# Substitutions in a minibinder against a single-stranded DNA-binding protein

The target is a single-stranded DNA-binding protein from the Terrabacteria group.

Target sequence: MANVAKITLVGNVGRDLETRYTPQGTLAVNFSLAVNNRRRDASGNQVESTNWYRVNAFGRVAETMVNLSERGFLAKGKQVFVEGRFEAREYQSQDGQTRTSLDVTVGDFSGFQLLGQRGDDGGSGGSGGNYGNDREQQPENRQGDEMDDVPF

Starting minibinder sequence: SEYRFLRAFNRVINDYEAGEISLEAAARRQRQLAAAAERYRRAGGRPELARLMEEMAELLARYLAIGDPDDPEARRIINRAFLKMVRAPRLLQ

All structures and changes in binding described here are computational predictions, not laboratory measurements.

## 1. E17D+F82Q

In the starting design, Glu17 of helix 1 forms a salt bridge with target Arg20, while Phe82 of helix 4 rests against the target strand at Thr19, Arg20 and Tyr21. The pair of substitutions is predicted to be deleterious, and the variant cannot be placed reliably on the target. Aspartate shortens the reach of the charge and glutamine removes an aromatic surface; either could be responsible.

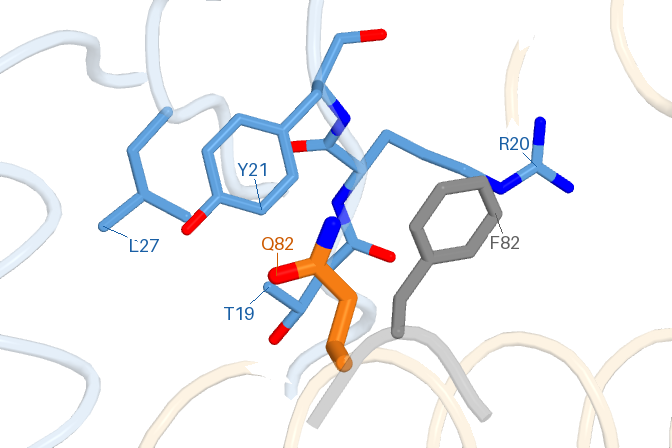
F82Q overlaid on the earlier pose near target Thr19, Arg20, Tyr21 and Leu27, with the old side chain gray, the new one orange and target residues blue. Each close-up shows one of several predicted models, with close polar atoms joined by dashes; the description keeps to bonds found in a majority of the models.

## 2. F82A+M85L

Binder Phe82 now changes together with Met85, which lies one helical turn away and contacts target Tyr21. Predicted binding is reduced, and the binding mode becomes uncertain. Alanine probably leaves a gap over the strand, although branched leucine may also fit Tyr21 less well than flexible methionine.

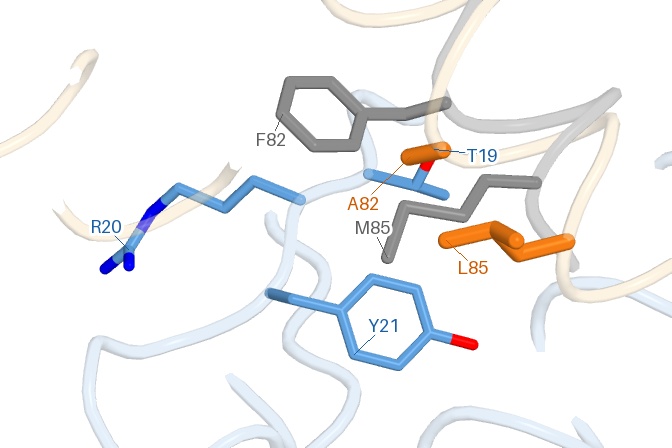
F82A+M85L beside target Thr19, Arg20 and Tyr21.

## 3. F82I

Here only the binder ring covering target Thr19 to Tyr21 is replaced. The variant scores below the working design, which is still the starting sequence, and has no dependable pose. Since isoleucine is also hydrophobic, the site seems to need the breadth or flatness of a ring.

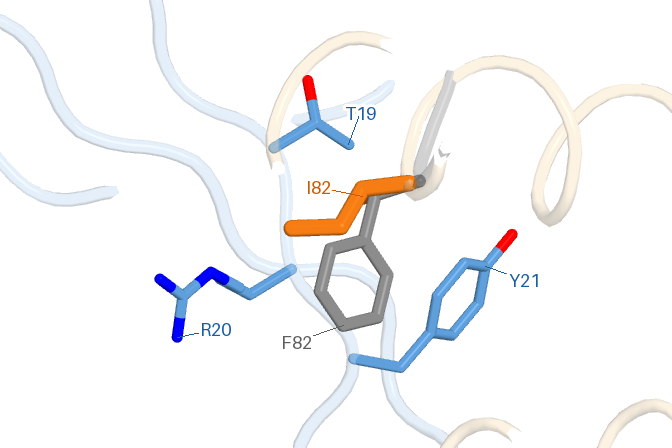
F82I overlaid on the earlier pose at target Thr19, Arg20 and Tyr21.

## 4. R4M

Binder Arg4, early in helix 1, makes no persistent contact with the target. With methionine in its place, the modelled interaction gets weaker and the placement is unreliable. The contacts do not explain this result.

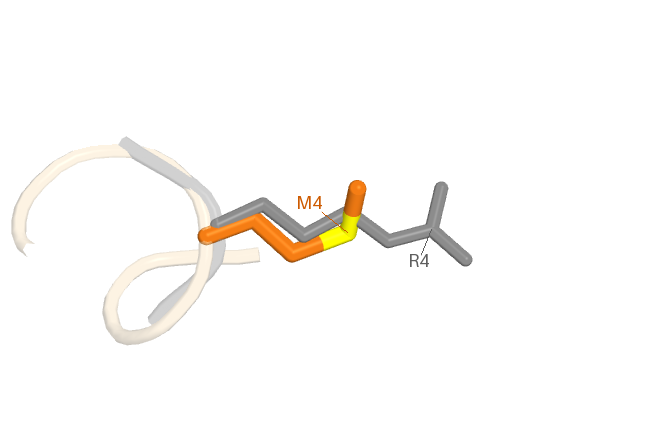
R4M overlaid on the earlier pose, with no target residue close enough to show.

## 5. D15Q

Binder Asp15, also in helix 1, likewise lacks a regular partner on the target. The substitution is predicted to be neutral and is not retained. Glutamine stays out of the interface too, which probably explains why the lost charge matters little.

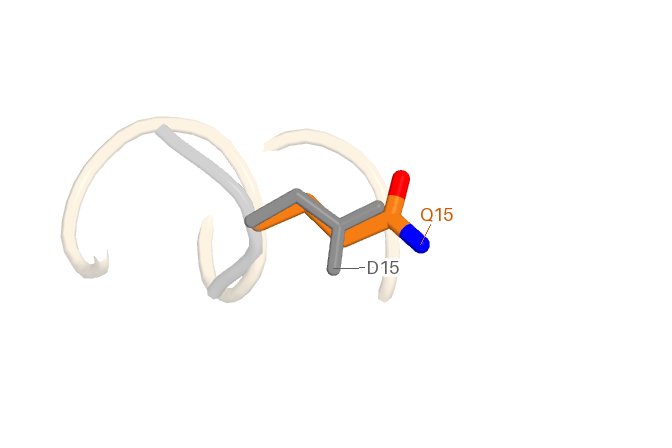
D15Q, with no target residue nearby.

## 6. R90K

Arg90, near the end of binder helix 4, has no lasting target contact. Predicted binding is improved, and this variant becomes the working design. Lysine preserves the positive charge but gains no consistent partner, so the contacts leave the improvement unexplained.

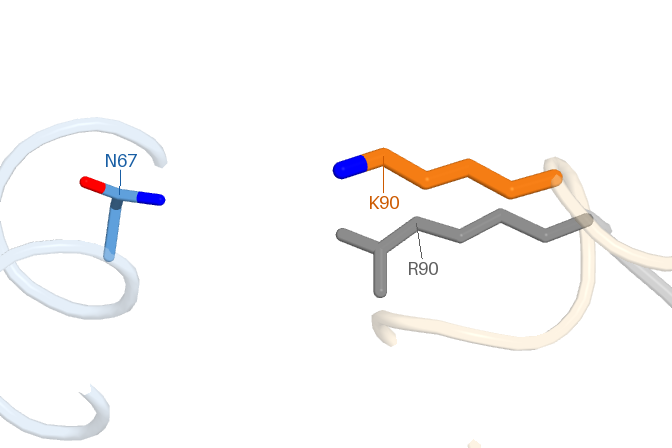
R90K near target Asn67.

## 7. M53F+P89F

Neither Met53 in binder helix 3 nor Pro89 in helix 4 engages the target steadily. With phenylalanine at both positions, the variant scores far below the working design and its position on the target is uncertain. A bulky ring could disturb the binder's own packing, but this trial cannot show which one does so, if either.

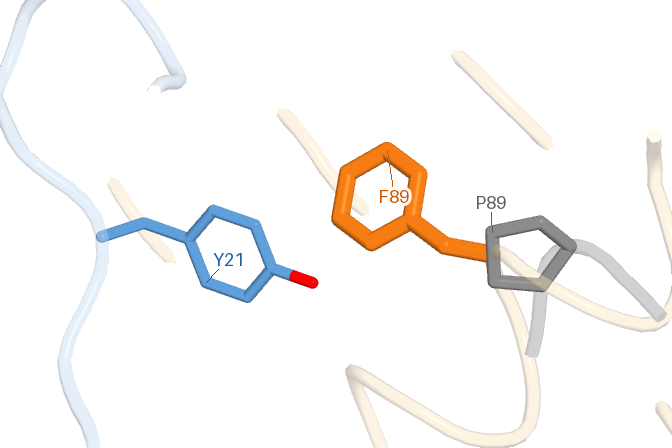
P89F overlaid on the earlier pose near target Tyr21.

## 8. R75M+L83F

In binder helix 4, Arg75 forms a salt bridge with target Glu18, contacts Phe152 and lies near the like-charged Arg15. Binder Leu83 grazes target Thr19, Val66 and Glu70. The substitutions are predicted to be strongly deleterious, and no trustworthy complex emerges. Methionine would relieve repulsion from Arg15 but forfeit the salt bridge, while phenylalanine may crowd its neighbours; their effects cannot be separated.

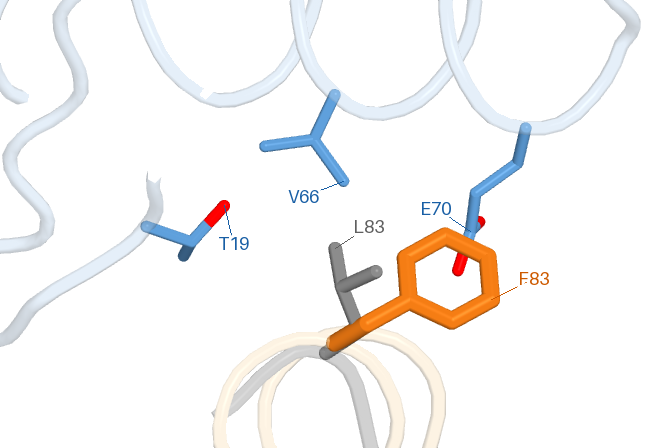
L83F overlaid on the earlier pose among target Thr19, Val66 and Glu70.

## 9. D70E+P89F

Binder Asp70, in a loop, hydrogen-bonds to target Gln94 in the starting model but has no stable contact in the working design; nor does binder Pro89. The modelled interaction gets much stronger, and both substitutions are carried forward.

The binder shifts, with its Glu70 brushing target Gln94 and its Phe89 lying against target Tyr21. Longer reach, added aromatic contact or removal of a helix-disrupting proline could each contribute. Because P89F also appears in trial 7, the loss there more likely involves M53F.

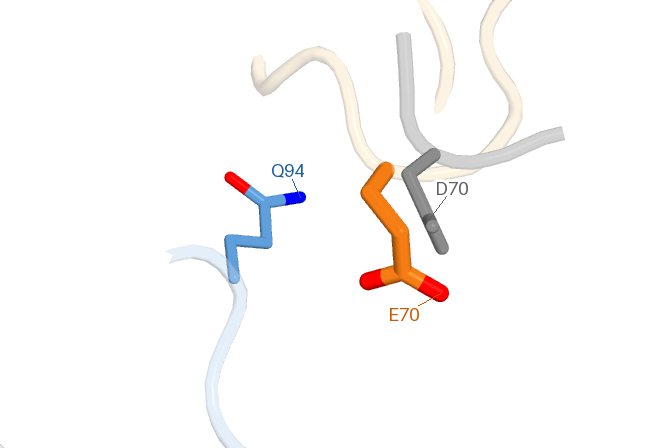
D70E beside target Gln94.

## 10. N14V+E17K

In binder helix 1, Asn14 hydrogen-bonds to the backbone of target Tyr21 and contacts Pro23, while Glu17 pairs with target Arg20. Predicted binding is greatly reduced, with no well-defined pose. Valine's side chain cannot form that hydrogen bond, and lysine puts a positive charge opposite the arginine, so both are plausible causes.

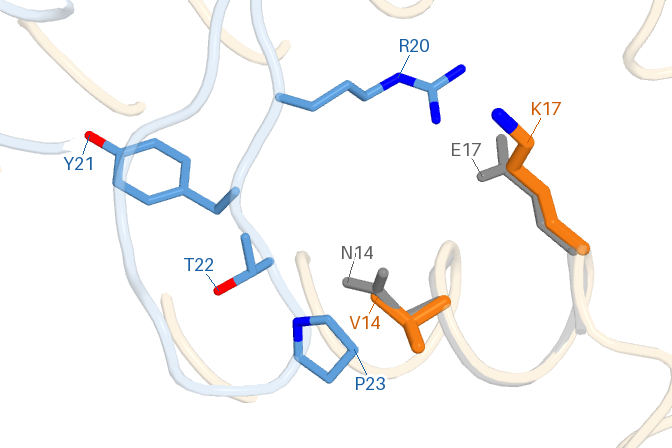
N14V+E17K overlaid on the earlier pose near target Arg20, Tyr21, Thr22 and Pro23.

## 11. E17R

Binder Glu17, the salt-bridge partner of target Arg20, is now changed alone. The variant scores well below the working design and cannot be positioned with confidence. Charge reversal is thus sufficient for a large predicted loss, presumably because attraction to Arg20 becomes repulsion.

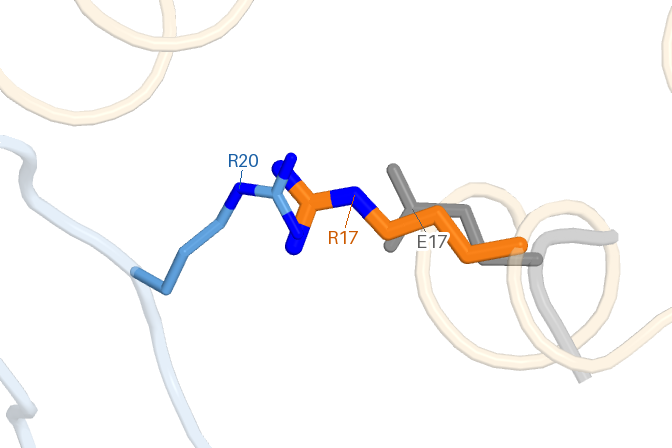
E17R overlaid on the earlier pose opposite target Arg20.

## 12. F82Y+F89S

Binder Phe82 covers target Thr19 to Tyr21, and binder Phe89 also meets Tyr21. The combination is predicted to be beneficial and becomes the working design.

In a shifted pose, Tyr82 contacts the same three target residues, whereas Ser89 only skims Tyr21. Tyrosine retains the ring absent from the variants of trials 1 to 3, consistent with an aromatic preference. A ring at position 89 appears dispensable in this setting, though neither substitution can be credited alone.

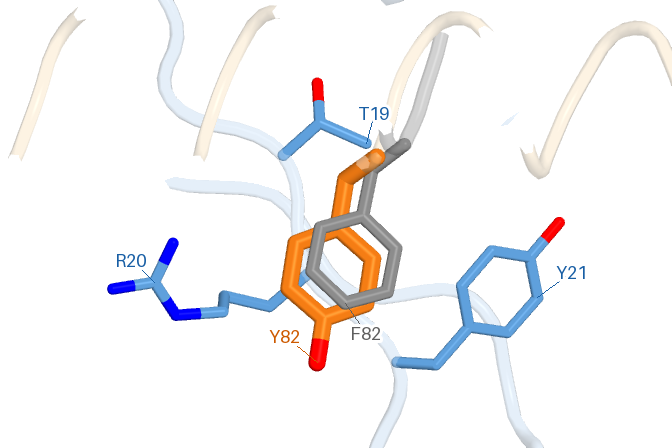
F82Y against target Thr19, Arg20 and Tyr21.

## 13. N14Q+M85A

In the working design, Asn14 sits against target Pro23 in a loop, and Met85 against target Tyr21. The modelled interaction gets far weaker, leaving the arrangement of the complex in doubt. Glutamine may be too long for its site, and alanine removes most of a hydrophobic contact with the tyrosine.

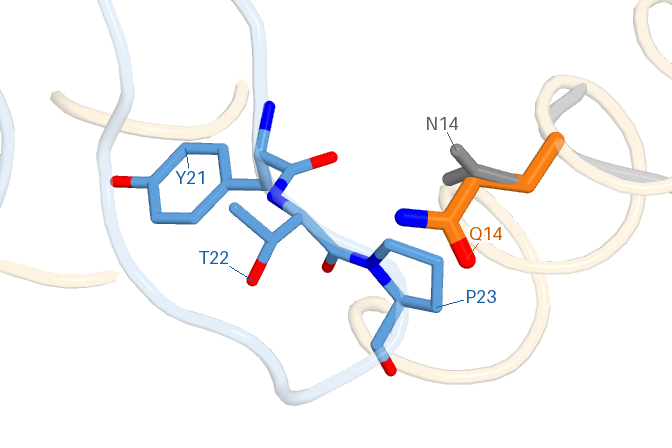
N14Q overlaid on the earlier pose near target Tyr21, Thr22 and Pro23.

## 14. N14D+N79D

Binder Asn14 contacts target Pro23, and Asn79 in helix 4 hydrogen-bonds to the backbone of target Thr19. Converting both to aspartate is predicted to be highly deleterious and yields no reliable placement. Aspartate has nearly the same shape but is charged and lacks the amide hydrogen-bond donor, suggesting that at least one site needs the neutral amide.

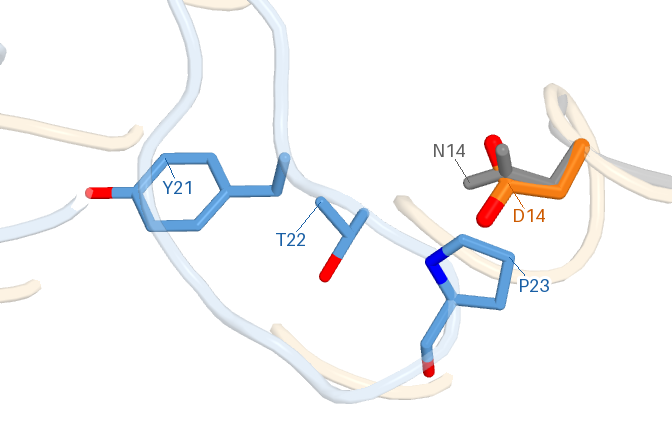
N14D overlaid on the earlier pose near target Tyr21, Thr22 and Pro23.

## 15. R29F+E55D

Arg29 in binder helix 2 and Glu55 in helix 3 have no sustained target contacts. Predicted binding is essentially unchanged, and the working design is kept. The pose moves, but neither new residue finds a steady partner, consistent with both lying outside the interface.

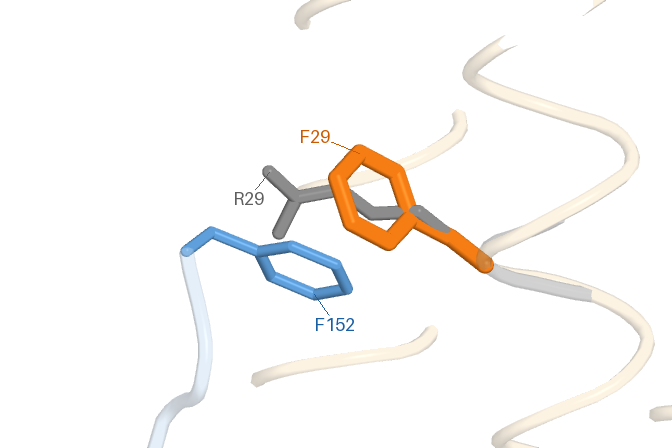
R29F near target Phe152, with the previous binder overlaid on the new pose.

## 16. N79R

This trial isolates binder Asn79 and its hydrogen bond to the target Thr19 backbone. Arginine scores far below asparagine, and the binding mode is unresolved. Although arginine can donate hydrogen bonds, it is probably too long to reproduce this close contact.

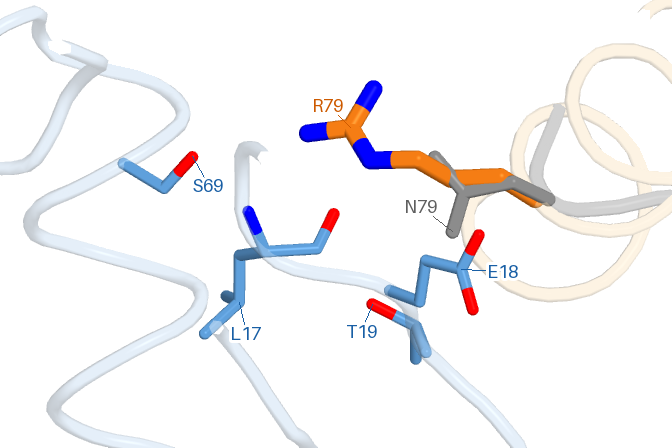
N79R overlaid on the earlier pose near target Leu17, Glu18, Thr19 and Ser69.

## 17. I78V+N79D

In binder helix 4, Ile78 lightly contacts target Arg20, next to the hydrogen bond from Asn79 to target Thr19. Predicted binding is sharply reduced, and the pose is again uncertain. N79D is the likelier cause, since it recurs from trial 14 and would remove a donor to the backbone, but it is never tested alone.

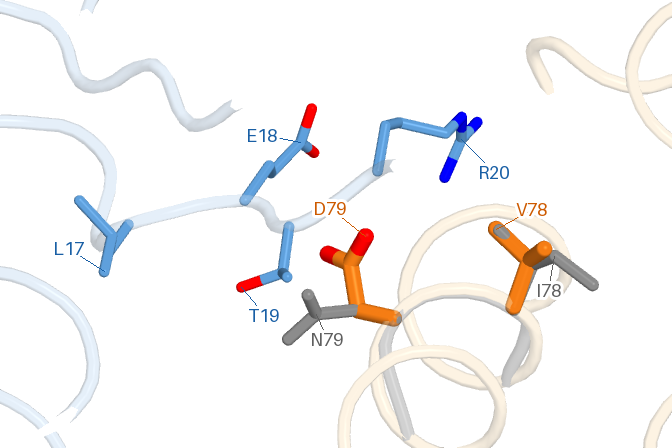
I78V+N79D overlaid on the earlier pose along target Leu17, Glu18, Thr19 and Arg20.

## The final design and the target's preferences

The best design is that of trial 12, which differs from the start by D70E+F82Y+P89S+R90K. It scores far above the starting design, and its interface is predicted with confidence.

Final sequence: SEYRFLRAFNRVINDYEAGEISLEAAARRQRQLAAAAERYRRAGGRPELARLMEEMAELLARYLAIGDPEDPEARRIINRAYLKMVRASKLLQ

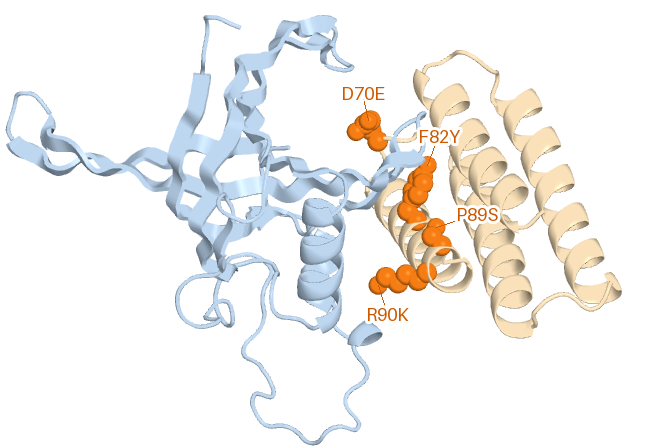
The final complex, with the target pale blue, the binder pale orange and side chains that differ from the start as orange spheres.

The predictions favor a binder whose helices 1 and 4 engage the target from Glu18 to Pro23. Single substitutions give the clearest guidance: an aromatic ring at binder position 82 over target Thr19 to Tyr21, glutamate at 17 opposite target Arg20, and a short amide at 79 for the target Thr19 backbone.

Other contacts are supported only by the modelled structure or by paired substitutions. Hydrophobic binder residues Met85 and Val86 meet target Tyr21, and Leu83 meets Thr19. Binder Asn10 contacts target Tyr21 and hydrogen-bonds to the Thr22 backbone, while Asn14 lies against Pro23. Binder Arg75 pairs with target Glu18, and binder Glu70 reaches target Gln94. Lysine is preferred to arginine at binder position 90, for no evident reason.

The predictions argue against a positive charge at binder position 17, a non-aromatic side chain at 82, and arginine or probably aspartate at 79. They also favor caution in replacing Asn14 or Met85, and even residues outside the interface, such as Arg4, cannot be assumed free to change.